# Substitutions in an antibody Fv directed at transcription-repair coupling factor

The starting design was an antibody Fv modeled against a largely helical surface of transcription-repair coupling factor, with loops from both its heavy chain (HC) and light chain (LC) at the interface. The structures were computed, and every effect on binding is a prediction drawn from them, not a measurement.

Target sequence, possibly a single domain: MSHTYLTTEELSMRIKYDARTIRNQLKDSVFLEGIHYIRPFGGRKLLFIWEPIEEELLKNSAMFECFHG

Starting design: VH: EVKLQQSGAELVKPGASVKLSCTASGFSVLKVLIHWVKQRPGQGLEWIGRISAFFGTIKYDPKFQGKATITVDMYSNIAYLRLTSLTSEDTAVYYCGRHVVRRGDILWGAGTTVTVSS VL: DIELTQSPSSVPVTLGESVSISCRSSTSALDYRGEADLYWFLQRPGQSPQLLIYYGSNLASGVSDRFSGSGSGTDFTLRISRVEAGDFGVYYCLQDYLGTFTFGSGTKLEIK

Predicted structure:
């Protein structure tokens, strides 16, 4: 299965959370390195992996609880 | 009551296209995943793909890329499966499924029979 | 590519007997938290599939506790205690990997 890689800004638009919230509140609390995002150059740049993030949000995140039937 | 009402049986010619519908009642298609599966006569279940209307994301099994197109109309609360370039291999029952991921809940419609006959 | 192999492909059963059906995956069904994304369905003749077990071992709402699911990783089992007339049909396992489904080959439970 191929993965969809997103910048923080692209993820922000898709899940409708600002990039600051993603970096400061969701990264490393909900989105984990090696599972939901990678550092392709070992530094500041992040690439989020959509498919694990989508599953995480649909399955486990309270912020999407109102969308679960 | 939560249910999925699927459109009626289709008898179509090879090379044609068909668009199957799956009408959701008792929930919004925006709030769930909608899956489509195929079952040929006397055979098992094959996953075609699924759509998340909320995120606007669609996944297909590679076998069905170019064959199947999944869409939803959020205002009518209907999911669709379009099949193109039909052959006898497309003769099957097609099920739509409501998938509430957090609860592990999957509910299938009654299915639509498509018969491709020359 | 994920493959789910069910065994046996068919099993004749007398009413009141207990039976076990196996589902083996080529790839672990566990997510990163250790939860199995593995489901069981019964498809009775002429009907759509009915969910029995979700997440490896959880009984779906309205389903008899005569059904139970167990297993981990790549090997899963559905047990049916005291088989009743309504239990005959084809059983499928399903693995959910990041929103994609793979179905098992099916196990037909038939009257002996």
């Amino acid at each position: 299965m191929s993965h969809t890689y997103l910048t923080t800004e692209e993820l922000s638009m898709r899940i409708k959370y600002d990039a600051r919230t993603i970096r400061n509140q969701l990264k490393d609390s909900v989105f984990l390195e090696g599972i939901h995002y990678i550092r392709p150059f070992g530094g500041r740049k992040l690439l989020f992996i959509w498919e694990p993030i989508e599953e995480e949000l649909l399955k486990n995140s309270a912020m999407f609880e109102c969308f679960h039937g | 009551e939560v249910k999925l009402q699927q459109s009626g049986a289709e008898l179509v010619k090879p090379g044609a296209s068909v668009k199957l519908s799956c009408t959701a009642s008792g929930f919004s298609v925006l709030k769930v995943l909608i899956h489509w599966v195929k079952q040929r006569p006397g055979q098992g279940l094959e996953w075609i793909g699924r759509i998340s209307a909320f995120f606007g994301t669609i996944k297909y099994d590679p076998k069905f890329q170019g064959k199947a197109t999944i869409t939803v109309d959020m205002y009518s609360n209907i999911a669709y499966l379009r099949l193109t370039s039909l052959t006898s291999e497309d003769t099957a029952v097609y099920y739509c499924g409501r998938h509430v991921v957090r609860r592990g809940d999957i509910l299938w419609g009654a299915g639509t029979t498509v018969t491709v006959s020359s | 590519d994920i493959e789910l192999t069910q065994s046996p492909s068919s099993v004749p059963v007398t009413l009141g007997e207990s039976v076990s059906i196996s589902c083996r995956s080529s790839t672990s069904a566990l997510d990163y938290r250790g939860e199995a994304d593995l489901y069981w369905f019964l498809q009775r003749p002429g009907q759509s599939p009915q969910l029995l077990i979700y997440y490896g071992s959880n009984l779906a709402s309205g389903v008899s506790d005569r059904f139970s699911g167990s297993g981990s990783g790549t090997d899963f089992t559905l047990r049916i205690s005291r088989v009743e007339a309504g239990d005959f049909g084809v059983y499928y396992c399903l693995q959910d990997y990041l929103g994609t489904f793979t179905f098992g080959s099916g196990t037909k439970l038939e009257i002996k």

Numbering runs sequentially along each chain. Binder residues carry HC or LC, and residues without a chain label belong to the target.

HC F55, in CDR-H2, lay against a mostly hydrophobic target patch formed by I15, W50, E54, L57, L58 and F64. Nearby, HC R50 and HC K59 made salt bridges with E54 and E51, respectively, while CDR-H3 rested on the target's L58 and K59. LC D31, LC E35 and LC D37 paired with that same target lysine, and CDR-L3 covered M1, E51, P52 and E55. Each trial modified the current lead, initially this design, and was judged against it.

## Trial 1: HC F54->Y/HC T57->S/LC E35->I

This combination was predicted to bind better and became the current lead. HC Y54 kept the phenylalanine's packing against F64 and also reached K16 and M63. HC S57 gave up contact with R14 but hydrogen-bonded to W50 as well as E54. LC I35 lost the salt bridge to target K59. The CDR-H2 gains may have outweighed that loss, although no substitution was tested alone.

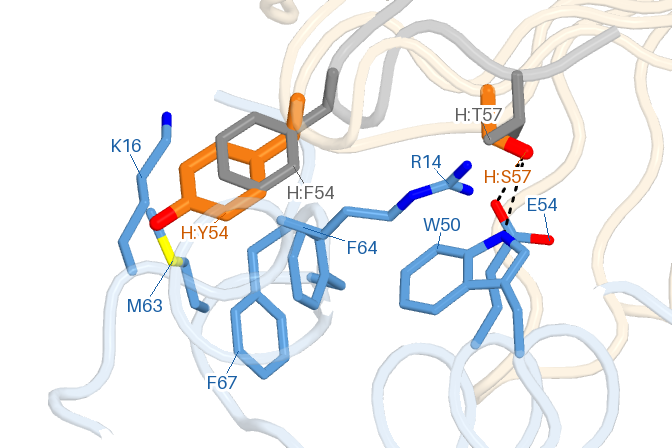
HC F54->Y/HC T57->S, with old side chains in gray, new ones in orange, and target residues including K16, W50, E54, M63 and F64 in blue. Each close-up shows one of several predicted models, with close polar atoms joined by dashes; the description keeps to bonds found in a majority of the models.

## Trial 2: LC R33->Y

The tyrosine variant was predicted to bind worse and was dropped. In CDR-L1, the arginine had formed a salt bridge with E56 and a hydrogen bond with N60. Tyrosine still hydrogen-bonded to E56, but neighboring LC Y32 lost its own bond to that glutamate. A positive charge probably suited this acidic spot better than a neutral ring.

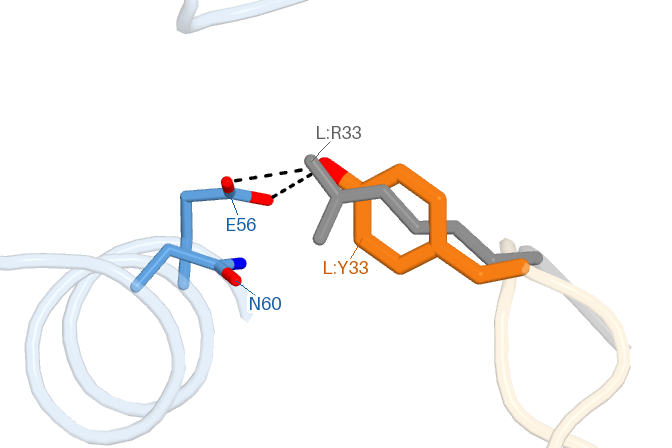
LC R33->Y beside target E56 and N60.

## Trial 3: HC Y54->D

With aspartate here, the design was predicted to bind worse, so tyrosine stayed. HC D54 gained a salt bridge to K16 and a hydrogen bond to H68, but no longer lay against M63 and F64. Covering those hydrophobic side chains was apparently worth more than new polar contacts, which must compete with water.

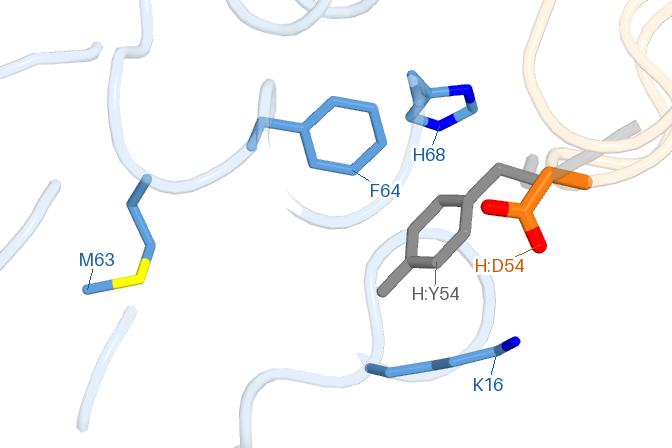
HC Y54->D with target K16, M63, F64 and H68.

## Trial 4: LC Y32->H

Predicted binding was about the same, and the current lead was retained. Histidine preserved the contact with I35 and the hydrogen bond to E56 while letting go of target L32 and H36. The longer reach of tyrosine therefore seemed to contribute little.

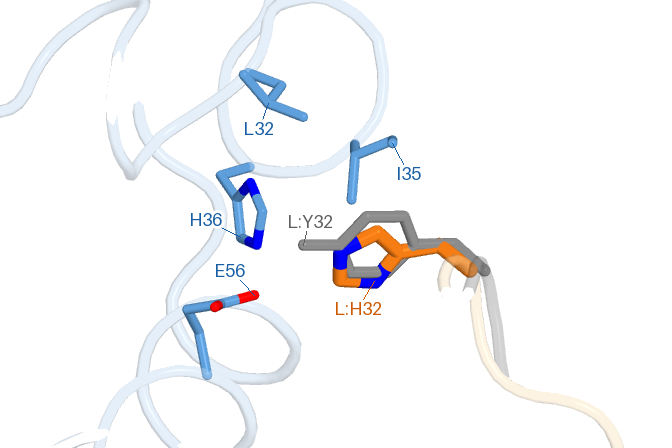
LC Y32->H near target L32, I35, H36 and E56.

## Trial 5: HC R50->K/HC S52->D/LC Y32->M

These substitutions were predicted to bind worse as a set and were discarded. HC K50 maintained the salt bridge to E54, but HC D52 placed a negative charge beside that glutamate, which serine had only grazed. LC M32 kept only the I35 contact. Repulsion from E54 is a plausible cause, though its effect was not isolated.

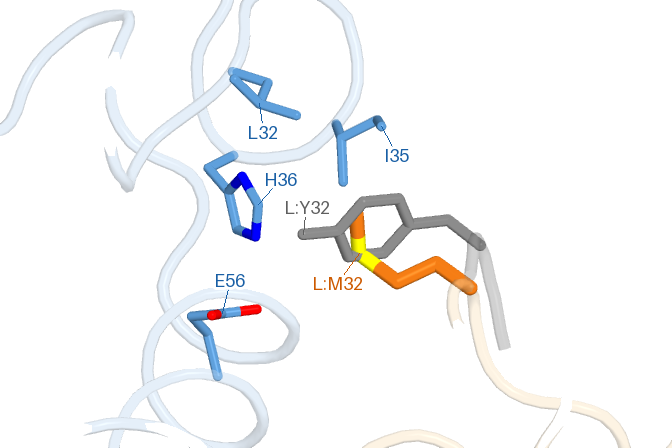
LC Y32->M facing target L32, I35, H36 and E56.

## Trial 6: HC F55->Y/HC V101->T/LC Y32->H

The resulting design was predicted to bind worse and was not kept. HC Y55 stayed on the hydrophobic patch but lost E54 and L58. HC T101 packed much as valine had, yet adjacent HC R102 lost its hydrogen bonds to the backbone of L58 and N60. Because LC Y32->H had been neutral alone, the likelier cause was a new hydroxyl at one or both of the formerly nonpolar HC sites.

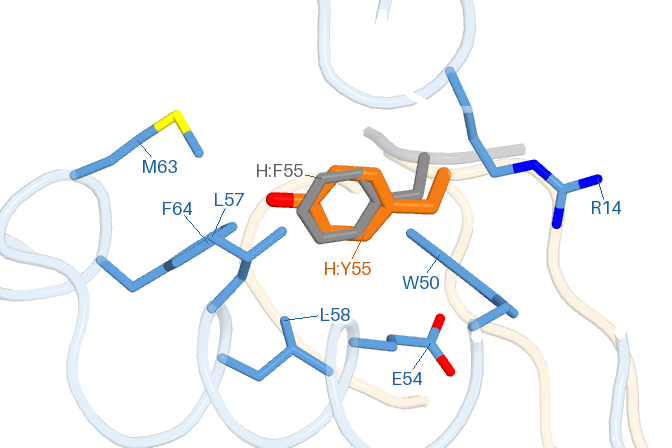
HC F55->Y among target W50, E54, L57, L58 and F64.

## Trial 7: HC K31->W/HC V100->K/LC D37->E

This variant was predicted to bind far worse, and the current lead stood. HC W31 spread over F64, F67 and H68, where lysine had hardly met the target, and LC E37 kept the aspartate's charge contacts. However, HC K100 lost valine's contact with C66, and HC R102 again lost its bonds to the target backbone. Disturbing CDR-H3 may have cost much more than the tryptophan supplied.

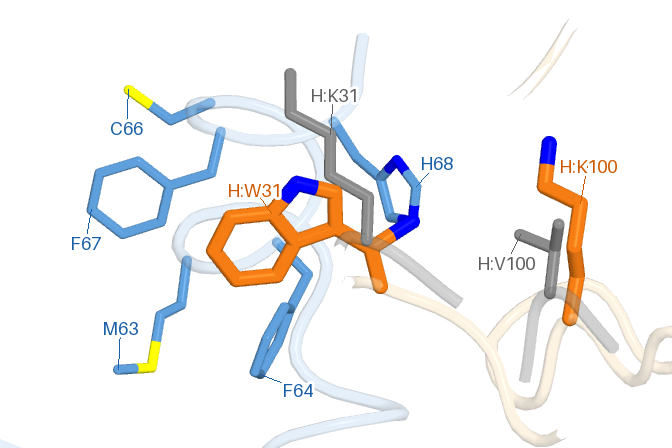
HC K31->W/HC V100->K alongside target M63, F64, C66, F67 and H68.

## Trial 8: LC G99->L

The leucine variant was predicted to bind better and was carried forward. Glycine at this CDR-L3 position had made no lasting contact, whereas leucine settled against E54 and E55. Glutamate has a hydrocarbon stem, so even an acidic surface offers nonpolar packing. Filling this space seemed to outweigh the HC contacts lost with N60, M63 and C66.

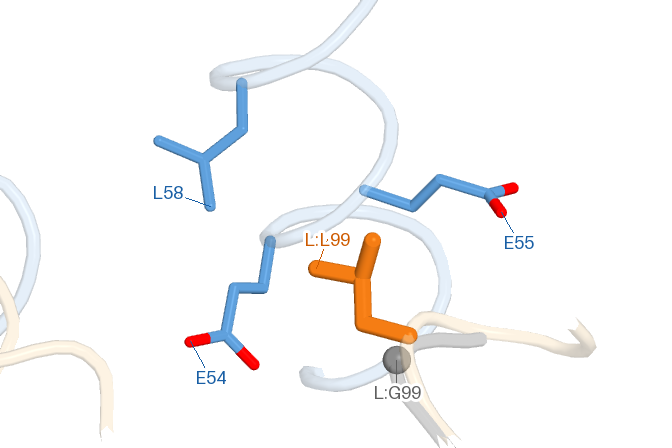
LC G99->L next to target E54, E55 and L58.

## Trial 9: HC F55->L/HC S57->T/HC V101->L

Predicted binding was far worse, and the set was rejected. HC L55 failed to reach I15 and F64 as phenylalanine had, and HC Y54 also lost F64. HC T57 lacked serine's hydrogen bond to W50, while HC L101 kept valine's partners. The losses clustered in CDR-H2, suggesting that shape mattered there as well as hydrophobicity.

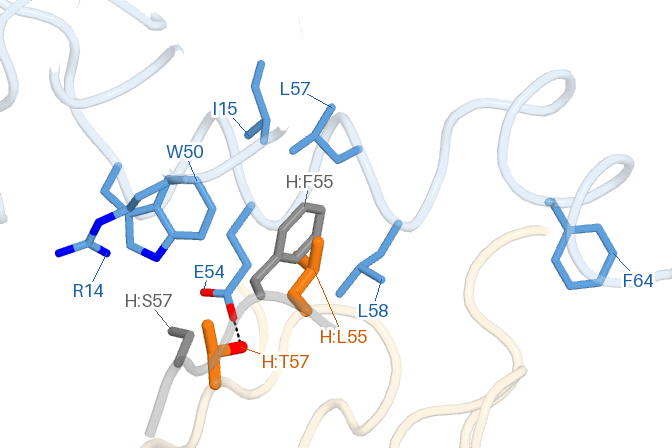
HC F55->L/HC S57->T with target I15, W50, E54, L57, L58 and F64.

## Trial 10: LC Y32->L

Leucine left predicted binding essentially unchanged and was not adopted. Of the tyrosine's contacts, only that with I35 survived, although a few new ones appeared on the HC side. Even the hydrogen bond from this position to E56 thus looked dispensable.

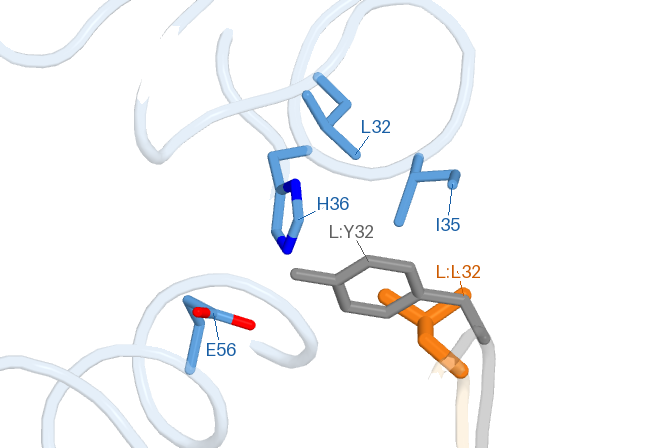
LC Y32->L beside target L32, I35, H36 and E56.

## Trial 11: HC R102->N/LC D31->N/LC Y97->I

Together these gave a design predicted to bind worse, which was set aside. HC N102 hydrogen-bonded to H68 but lost the arginine's salt bridge to E65 and backbone bond to L58. LC N31 gave up the salt bridge to target K59, and LC I97 only brushed M1, which tyrosine had covered. The lost charge pairs may explain the decline, but the effects could not be separated.

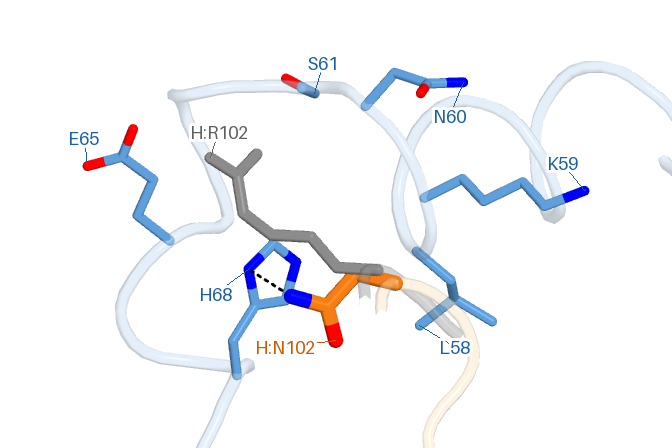
HC R102->N near target L58, K59, E65 and H68.

## Trial 12: HC F55->G/HC R103->Y/LC Y55->N

This design was predicted to bind worse and went no further. Lacking a side chain, HC G55 abandoned the hydrophobic patch. HC Y103 lost the arginine's faint contact with H68 and G69, and LC N55 no longer leaned on target K59. Removal of the phenyl ring was the most extensive loss and probably contributed.

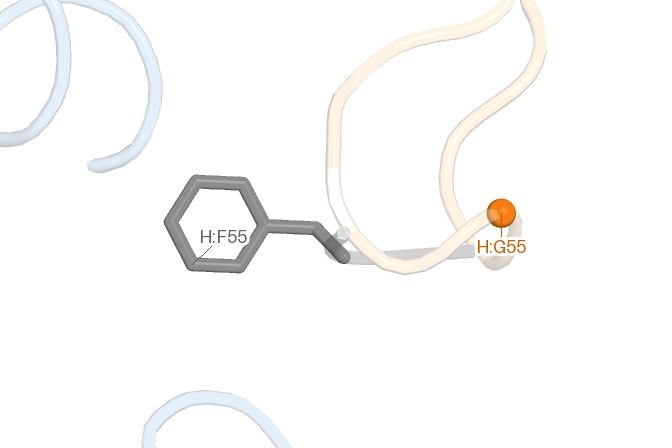
HC F55->G, with the old binder overlaid on the new pose and no target residue near enough to draw.

## Trial 13: HC S57->H/LC Y32->T/LC L98->W

The combination was predicted to bind far worse and was discarded. HC H57 kept serine's hydrogen bonds and added one to T4, while LC T32 retained only I35. LC W98 exchanged leucine's contact with M1 for one with E55, and HC L33 lost L58. These contacts did not readily explain so large a decline.

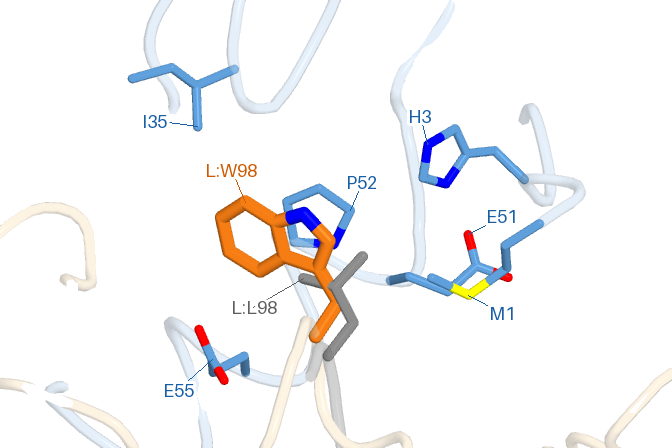
LC L98->W among target M1, H3, I35, E51, P52 and E55.

## Trial 14: HC V101->Q

Glutamine made predicted binding worse, so valine remained. The new side chain still lay against target L58 and K59 and added a hydrogen bond to E55, but LC Y55 and LC R33 lost packing against target K59 and N60, respectively. The longer, polar residue may have unsettled its neighbors or been costly to strip of water.

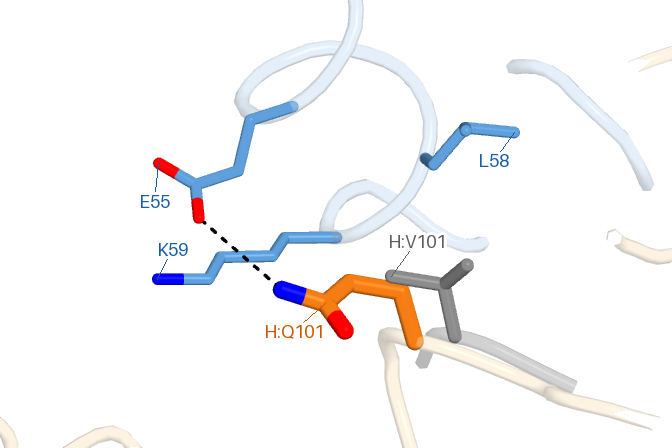
HC V101->Q with target E55, L58 and K59.

## Trial 15: LC Y97->H/LC L98->I/LC T100->L

The altered CDR-L3 was predicted to bind worse and was not kept. LC H97 lost M1, and LC I98 merely skimmed the target where leucine had rested on M1, E51 and P52. LC L100 touched M1 as threonine had. Looser packing along this loop was the likely cost.

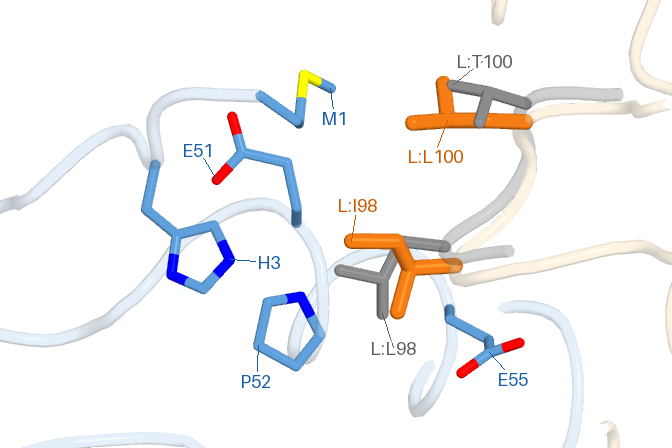
LC L98->I/LC T100->L near target M1, H3, E51, P52 and E55.

## Trial 16: HC V32->I

This variant was predicted to bind about as well as the current lead, which stayed in place. Valine in CDR-H1 had scarcely reached F67, whereas isoleucine packed against C66. That small addition near the end of the target chain apparently mattered little.

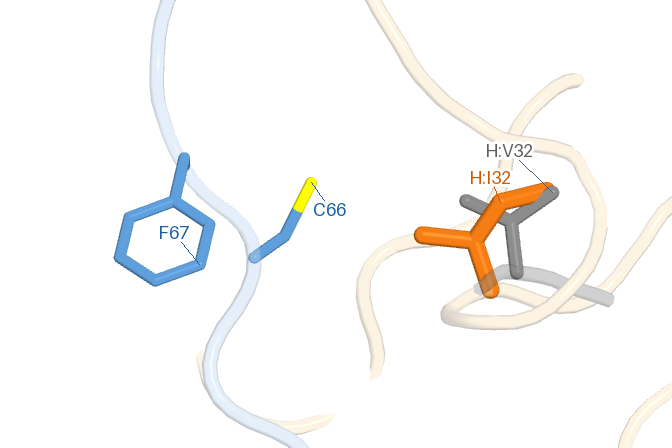
HC V32->I beside target C66 and F67.

## Trial 17: HC S28->T/HC S52->L/LC F101->L

With these substitutions the design was predicted to bind better, and it became the current lead. HC L52 packed against E54, L58 and F64, where serine had made only glancing contact. HC K31 also engaged M63 and F64, although HC F55 lost L58 and HC S57 lost its bond to W50. The other substituted positions had no steady target contact before or after, making HC L52 the likeliest contributor, though an unproven one.

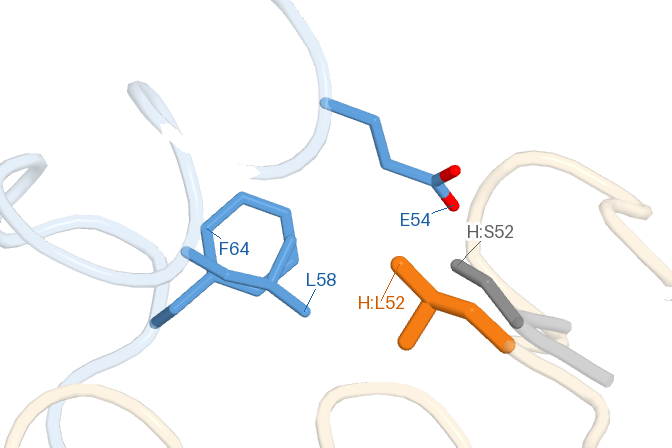
HC S52->L against target E54, L58 and F64.

## The final design and what the target favors

The best design overall came from trial 17 and was predicted to bind far better than the start, with a confidently modeled interface. It carried HC S28->T/HC S52->L/HC F54->Y/HC T57->S and LC E35->I/LC G99->L/LC F101->L.

Final design: VH: EVKLQQSGAELVKPGASVKLSCTASGFTVLKVLIHWVKQRPGQGLEWIGRILAYFGSIKYDPKFQGKATITVDMYSNIAYLRLTSLTSEDTAVYYCGRHVVRRGDILWGAGTTVTVSS VL: DIELTQSPSSVPVTLGESVSISCRSSTSALDYRGIADLYWFLQRPGQSPQLLIYYGSNLASGVSDRFSGSGSGTDFTLRISRVEAGDFGVYYCLQDYLLTLTFGSGTKLEIK

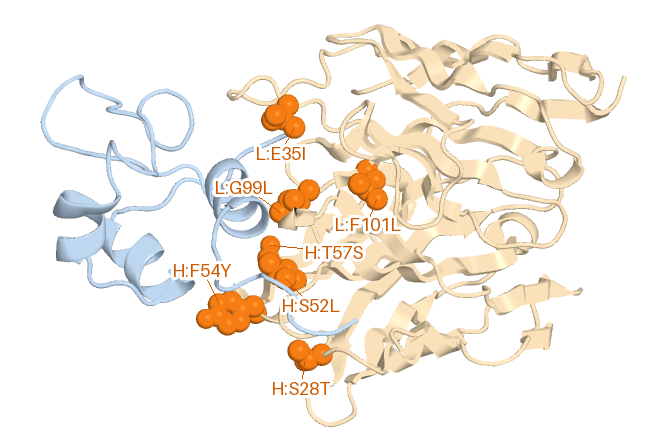
The final complex, with the target in pale blue, the binder in pale orange and side chains that differ from the start as orange spheres.

The predictions favored hydrophobic coverage of the target's I15, W50, L57, L58 and F64. Aromatic rings at HC 54 and HC 55 supplied much of it, supported by leucines at HC 52 and LC 99, where small residues had left room. A compact, nonpolar HC V101 suited the surface at L58, and LC Y97 and LC L98 covered the region around M1.

Around this core, the favored designs kept complementary charges: HC R50 with E54, HC K59 with E51, LC R33 with E56, and LC D31 and LC D37 with target K59. They also kept a small hydrogen-bond donor at HC 57 and the backbone bond from HC R102 to L58. LC 32 was more tolerant, accepting histidine or leucine.

The predictions argued against aspartate at HC 54, glutamine at HC 101 and tyrosine at LC 33. Less certainly, because the evidence came from combined substitutions, they disfavored replacing HC F55, placing an acid beside E54 or putting lysine at HC 100. New polar contacts generally did not improve predicted binding when nonpolar packing was given up to make them.